Nanobody variants against a GSKIP domain-containing protein

The target is a GSKIP domain-containing protein from Agaricaceae, possibly one domain of it.

Target sequence: MASSFFGQELHRALREQGPAIHSFKIVNAGPLQAVARVKILEGHTIEVLLTQQGYKVDCKPNEGMSSTFESVEDLLHSLSPLYAQRRSEALFEALKRLS

Starting nanobody, numbered sequentially rather than by an antibody scheme: QVQLVESGGGLVQPGGSLRLSCAASGFRFTDHPNLGLGWFRQAPGQGLEAVAAIDVRYGDLYYADSVKGRFTISRDNSKNTLYLQMNSLRAEDTAVYYCAAADFDFRTFTLDNIYWGQGTLVTVSS

Predicted structure:
Amino acid sequence: MASSFFGQELHRALREQGPAIHSFKIVNAGPLQAVARVKILEGHTIEVLLTQQGYKVDCKPNEGMSSTFESVEDLLHSLSPLYAQRRSEALFEALKRLS
Amino acid sequence: QVQLVESGGGLVQPGGSLRLSCAASGFRFTDHPNLGLGWFRQAPGQGLEAVAAIDVRYGDLYYADSVKGRFTISRDNSKNTLYLQMNSLRAEDTAVYYCAAADFDFRTFTLDNIYWGQGTLVTVSS
Repeated sequence: MASSFFGQELHRALREQGPAIHSFKIVNAGPLQAVARVKILEGHTIEVLLTQQGYKVDCKPNEGMSSTFESVEDLLHSLSPLYAQRRSEALFEALKRLS
Repeated sequence: QVQLVESGGGLVQPGGSLRLSCAASGFRFTDHPNLGLGWFRQAPGQGLEAVAAIDVRYGDLYYADSVKGRFTISRDNSKNTLYLQMNSLRAEDTAVYYCAAADFDFRTFTLDNIYWGQGTLVTVSS
């Protein structure tokens, strides 16, 4: 844990997604990269890779081009329509609390 | 320094349309990717109701059920302006409409640094 910046950062970033994902598990963490399995709200699992270049999806052959994202939020917003929906609902619920 | 100024309210017949604008000054939408923008309304004798929201980062939209399909929220980053297109207006849409901008923390689902406009009156009447 103390020797794996990418593992700790990936864990922190995914933990902060809260109910916008089903679950995650760090499956590899080293000095140059970390990998997590993330069960997205659509019901299937993606693998997320973090390196010093950013975040990318590591393995789904039928998902097209592998893009690098600056944040896990950008990656999830791009790949998971239900993630985007959950975030917009959360913003609106927060605004409704101002009422 | 930060200001939100609404315009476009007025008197309109049922079934009509209005477009509200909310011009922002003292900050740029594009400098604040975690900003949430929203329209609220307050009908006479009623509490404040959230009508529509858009986030700056992704442009994701949300609407109250009472306006869905009739109202459209949008923004123009180059003009630093938030809009509400209101179609098929009904008498129950009569209210003072306010725009608001706030920093939104998606981790805690809380808002900070909330700024309000002064409101623009929309009256839907025969």

All structures and effects here come from prediction rather than measurement, and real binding may differ.

What happens when the nanobody takes D55P in CDR2 and F106S in CDR3? The pair is predicted to be harmful. In the parent sequence, D55 grazes target L91 and F106 rests against target R87, but the variant cannot be placed reliably. Proline may distort its loop, or serine may offer too little surface.

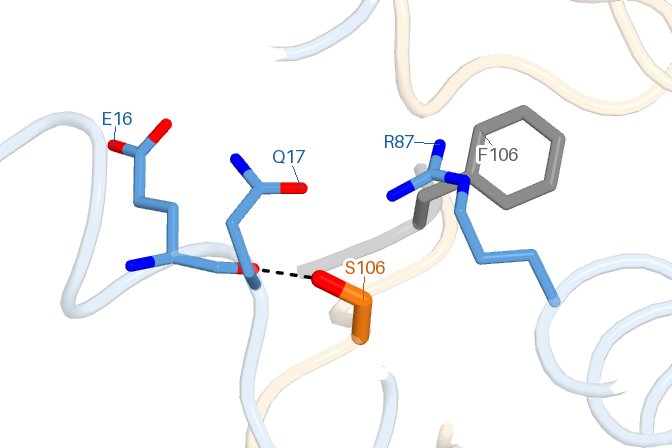
F106S, with the old side chain gray, the new one orange, and target E16, Q17 and R87 blue. Only one of the repeated predictions is pictured each time, with dashes for its possible hydrogen bonds; the discussion ignores those that don't recur across predictions.

What about A53V in CDR2 with F106H? This is predicted to be harmless, though no improvement, so the parent stays. Valine extends alanine's contact with target L91 to F92 and L95, while histidine only brushes target E73 and R87. Gains and losses may cancel.

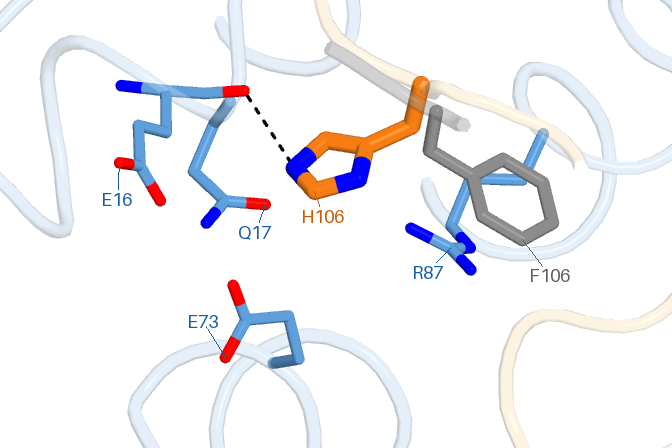
F106H beside target E16, Q17, E73 and R87.

How does CDR3 respond to F109L and L111D? The predicted effect is harmful. Binder F109 lies against target P19 and A90, and L111 against target A94, L95 and L98. The variant has no dependable placement, plausibly because burying a charged aspartate against that nonpolar helix face is costly.

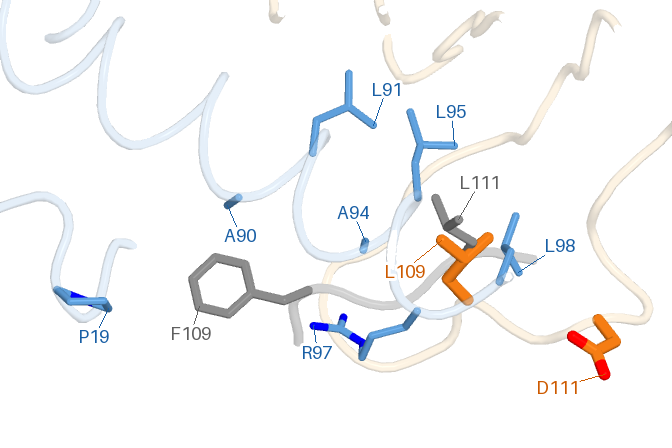
F109L and L111D laid onto the parent's pose, near target P19, A90, A94, L95 and L98.

Suppose R57E in CDR2 accompanies F104Y in CDR3? Together they are predicted to be harmful, leaving the binding geometry uncertain. Binder R57 forms a salt bridge with target D74, which glutamate could repel. Binder F104 covers target A90, L91 and A94, a nonpolar patch that may not suit tyrosine's hydroxyl.

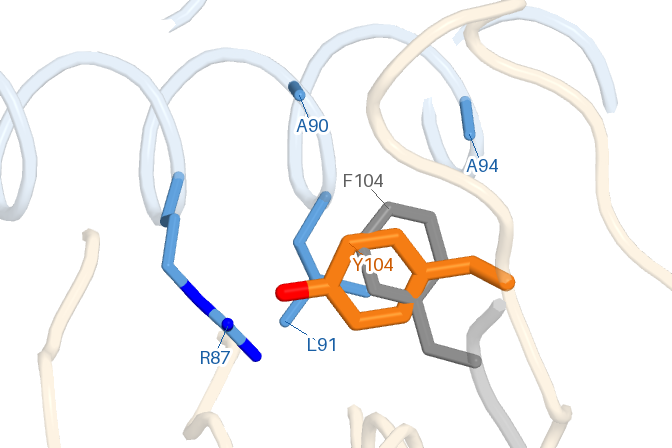
F104Y with target R87, A90, L91 and A94.

What follows from G38Y in CDR1 plus F109W? This variant is also predicted to be harmful. Binder G38 just reaches target L95, and F109 already sits against target P19 and A90. Larger rings might crowd either site, though no trustworthy complex emerges to show it.

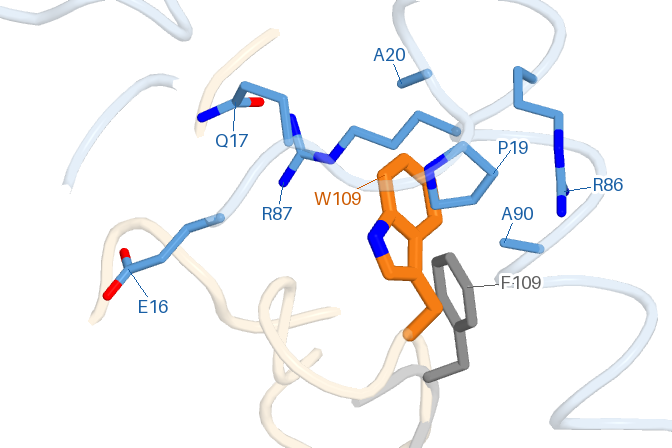
F109W among target residues including P19, A20 and A90.

And R107Y with L111W, both in CDR3? They are predicted to be very harmful, and the variant finds no clear docking position. Tyrosine removes a positive charge beside target E16, while tryptophan may be too bulky for leucine's place against target A94, L95 and L98.

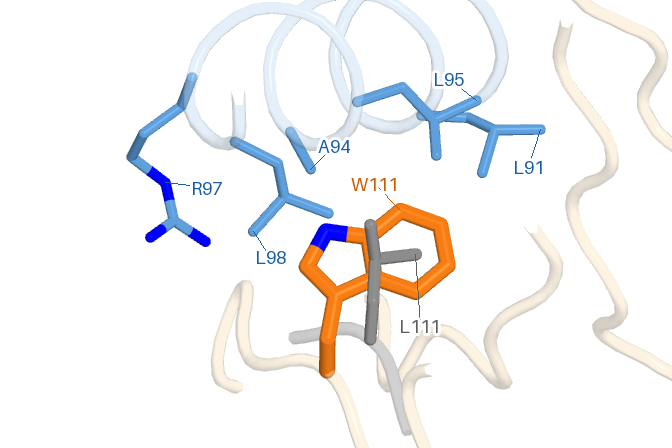
L111W with target L91, A94, L95, R97 and L98.

How do the CDR2 neighbors I54L and D55L fare? They come out as harmful in the prediction. Both original residues only skim target L91, and the variant cannot be positioned with confidence, so the contacts do not explain the result.

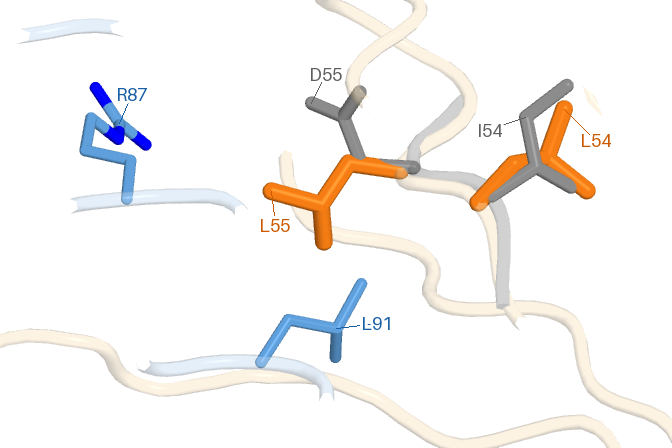
I54L and D55L laid onto the parent's pose, beside target R87 and L91.

What if two rings give way to glycine, through Y58G in CDR2 and F109G in CDR3? The change is predicted to be helpful, and this variant becomes the parent sequence. Binder position 58 loses its hydrogen bond to target D74 and most of its contact with H77. Position 109 gives up target P19 and A90 but keeps its backbone hydrogen bond to R97, which needs no side chain. Meanwhile, binder D55 and D60 gain hydrogen bonds to target S88. The loops may be settling differently, but neither mutation can be credited alone.

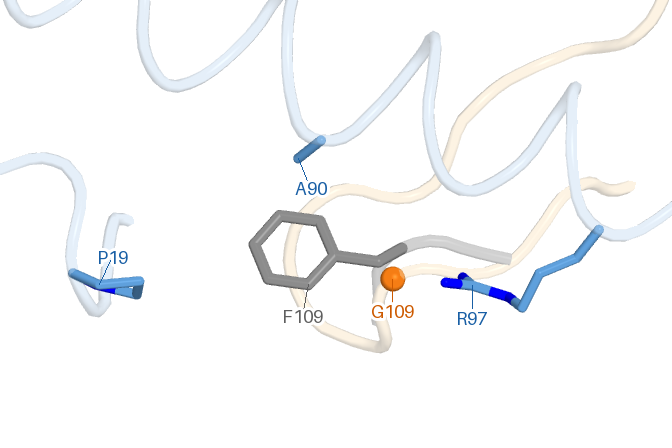
F109G with target P19, A90 and R97.

From this parent, what do D60T in CDR2 and F106W do? They are predicted to be harmful. Binder F106 now nestles among target Q17, P19, A20, R87 and A90, whereas tryptophan keeps only R87, suggesting a poor fit. Threonine still touches target S88 but loses aspartate's hydrogen bond to it, and binder D55 loses its bond there too.

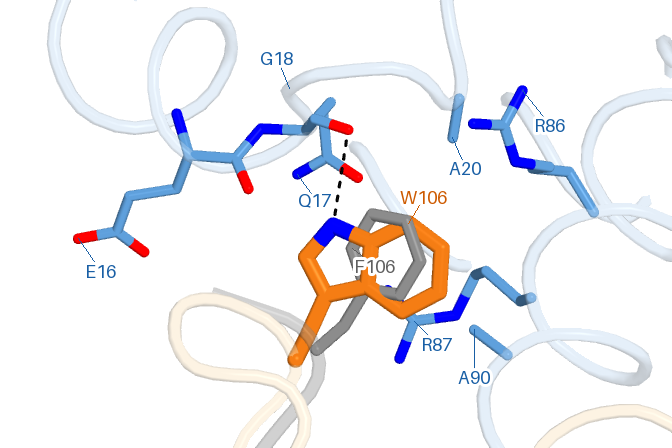
F106W near target Q17, A20, R87 and A90.

Where does D60M with L111Y lead? It is predicted to be strongly harmful, with no reliable arrangement of the complex. Methionine cannot reproduce aspartate's hydrogen bond to target S88, and tyrosine brings bulk and a hydroxyl toward target A94, L95 and L98. Leucine seems to suit that surface, although it is never changed alone.

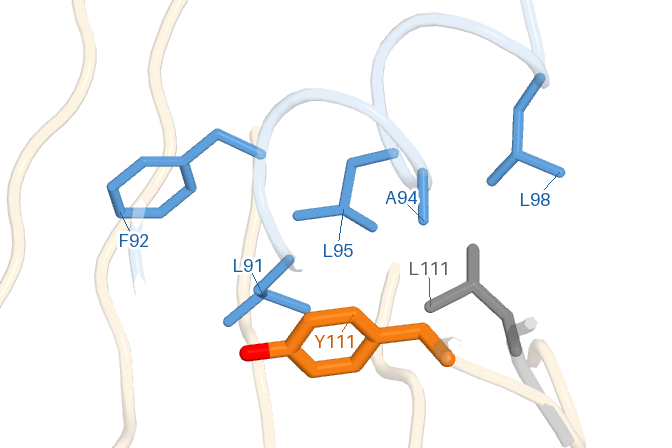
L111Y laid onto the parent's pose, near target L91, A94, L95 and L98.

What comes of G58Y together with F106L? This pair is predicted to be very helpful, and both mutations are carried forward. The restored tyrosine hydrogen-bonds to target D74 and the backbone of E73 and D74, and leans on H77 and R87. Leucine keeps phenylalanine's contacts with target Q17, A20 and R87, trading P19 and A90 for Y83. Binder D55 swaps its bond to target S88 for a salt bridge with R87, and binder R107 gains a backbone hydrogen bond with target E16. Either mutation, or both, could account for the gain.

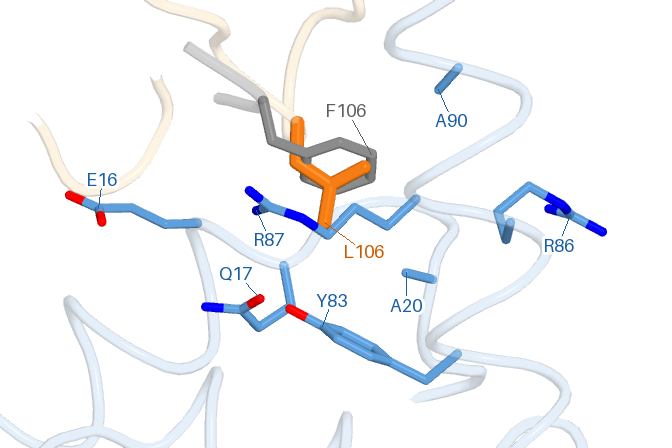
F106L among target Q17, A20, Y83 and R87.

How about L61F in CDR2 with L106T? The combination is predicted to be harmful. Binder position 61 goes from grazing target F92 to making a backbone hydrogen bond with S88. Threonine hydrogen-bonds to target R87 but surrenders leucine's broad packing, which may be worth more than the new bonds.

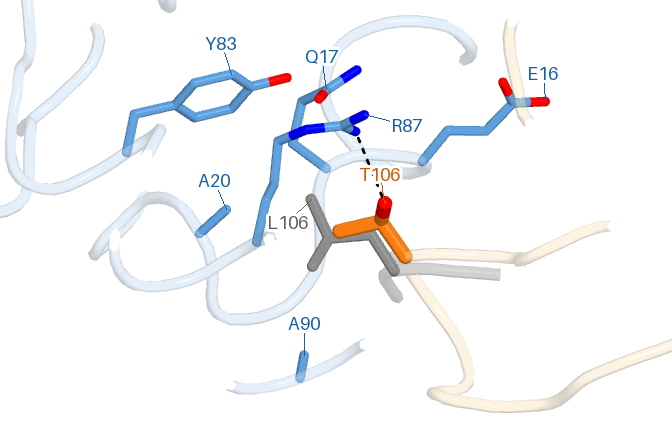
L106T with target Q17, A20, Y83 and R87.

And if L61T is paired with D105N in CDR3? The prediction is that this is helpful, making it the parent sequence. Binder T61 forms a backbone hydrogen bond to target S88, and N105 lightly touches target E16, where aspartate had no steady contact. Binder A50 and A53 gain packing against target F92 and L91, respectively, though L106 loses target A20 and Y83. Since F61 also bonds to target S88, that bond alone does not ensure a gain.

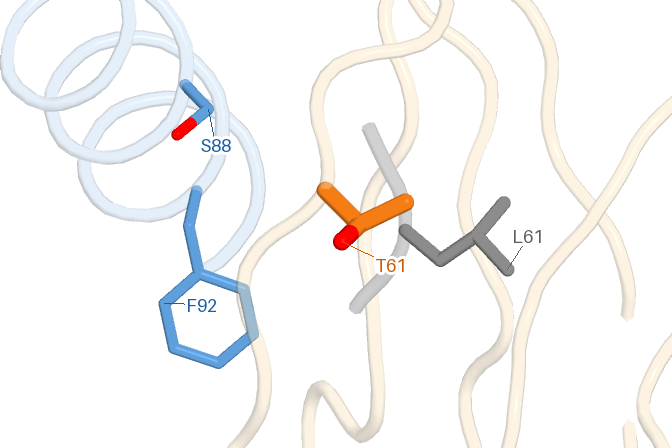
L61T beside target S88 and F92.

What is the effect of R57Q and Y62R in CDR2? They are predicted to be harmless, and the parent is kept. Glutamine loses the salt bridge that R57 now makes with target E73. Binder R62 preserves tyrosine's contacts with target S88, E89 and F92 and adds a salt bridge to E89, so one charge pair may compensate for the other.

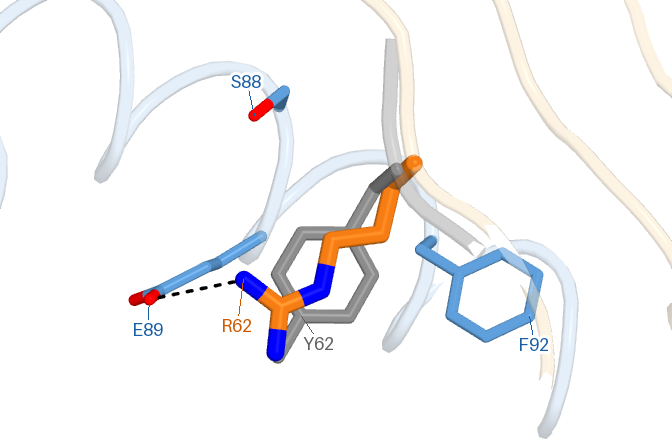
Y62R with target S88, E89 and F92.

How do I54M and R57F play out in the same loop? Their predicted effect is harmful. Methionine, like isoleucine, hardly reaches target L91. Phenylalanine forfeits the salt bridge to target E73, and binder Y58 loses its hydrogen bond to that residue's backbone. A nonpolar ring probably suits this acidic patch poorly, and no new charge pair offsets the loss.

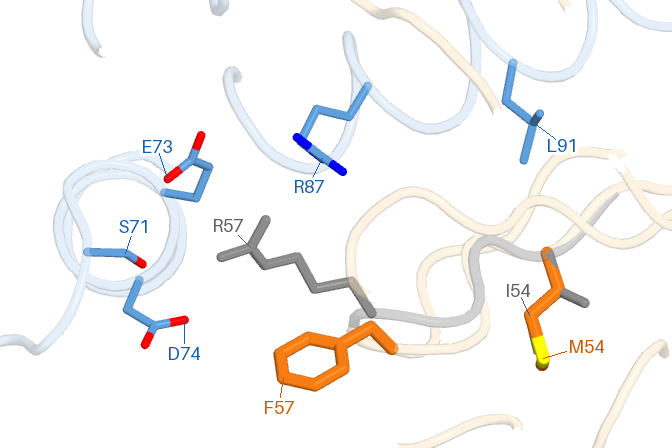
R57F and I54M near target E73, D74, R87 and L91.

What do Y58D in CDR2 and I114S in CDR3 bring? They are predicted to be harmful, despite some new contacts elsewhere. Aspartate hydrogen-bonds to target H77 but abandons tyrosine's bonds to E73 and D74, whose negative charges may repel it. Serine scarcely reaches target L98, against which isoleucine packs.

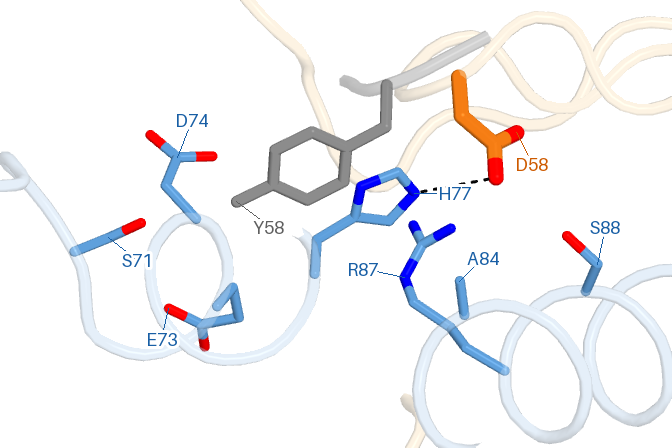
Y58D among target E73, D74, H77 and R87.

The best design overall carries L61T, D105N, F106L and F109G, with Y58 restored, and is predicted to be far better than the start.

Its sequence: QVQLVESGGGLVQPGGSLRLSCAASGFRFTDHPNLGLGWFRQAPGQGLEAVAAIDVRYGDTYYADSVKGRFTISRDNSKNTLYLQMNSLRAEDTAVYYCAAADFNLRTGTLDNIYWGQGTLVTVSS

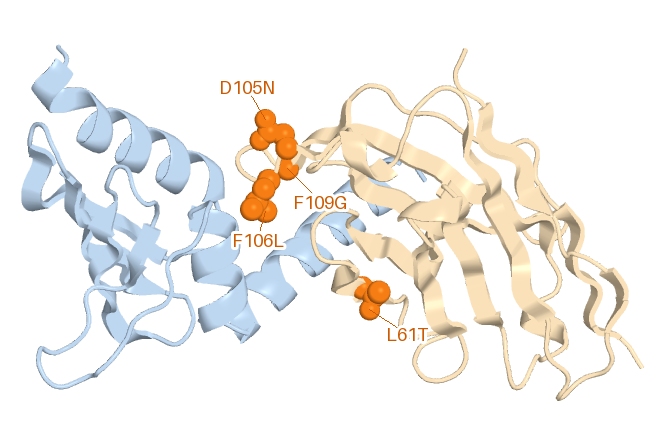
The whole final complex, with the target pale blue, the binder pale orange and side chains that differ from the start as orange spheres.

So what does this target want from a binder? The predictions favor nonpolar cover along the target helix from A90 to L98, supplied by binder F104, L111 and I114, together with F40, A50, A53 and W116. At the target's E73, D74 and H77 they favor polar partners: arginine at binder position 57, tyrosine at 58 and aspartate at 60. Binder D55 pairs with target R87, T61 offers its backbone to target S88, and either tyrosine or arginine at 62 can lie across target E89 and F92. In CDR3, the favored combination has a medium-sized nonpolar leucine at 106 and glycine at 109, whose backbone still reaches target R97.

The predictions disfavor charge or large rings at binder position 111, acidic residues at 57 or 58, phenylalanine at 57, and tryptophan, serine or threonine at 106. Because the mutations come in pairs, each of these preferences remains an inference.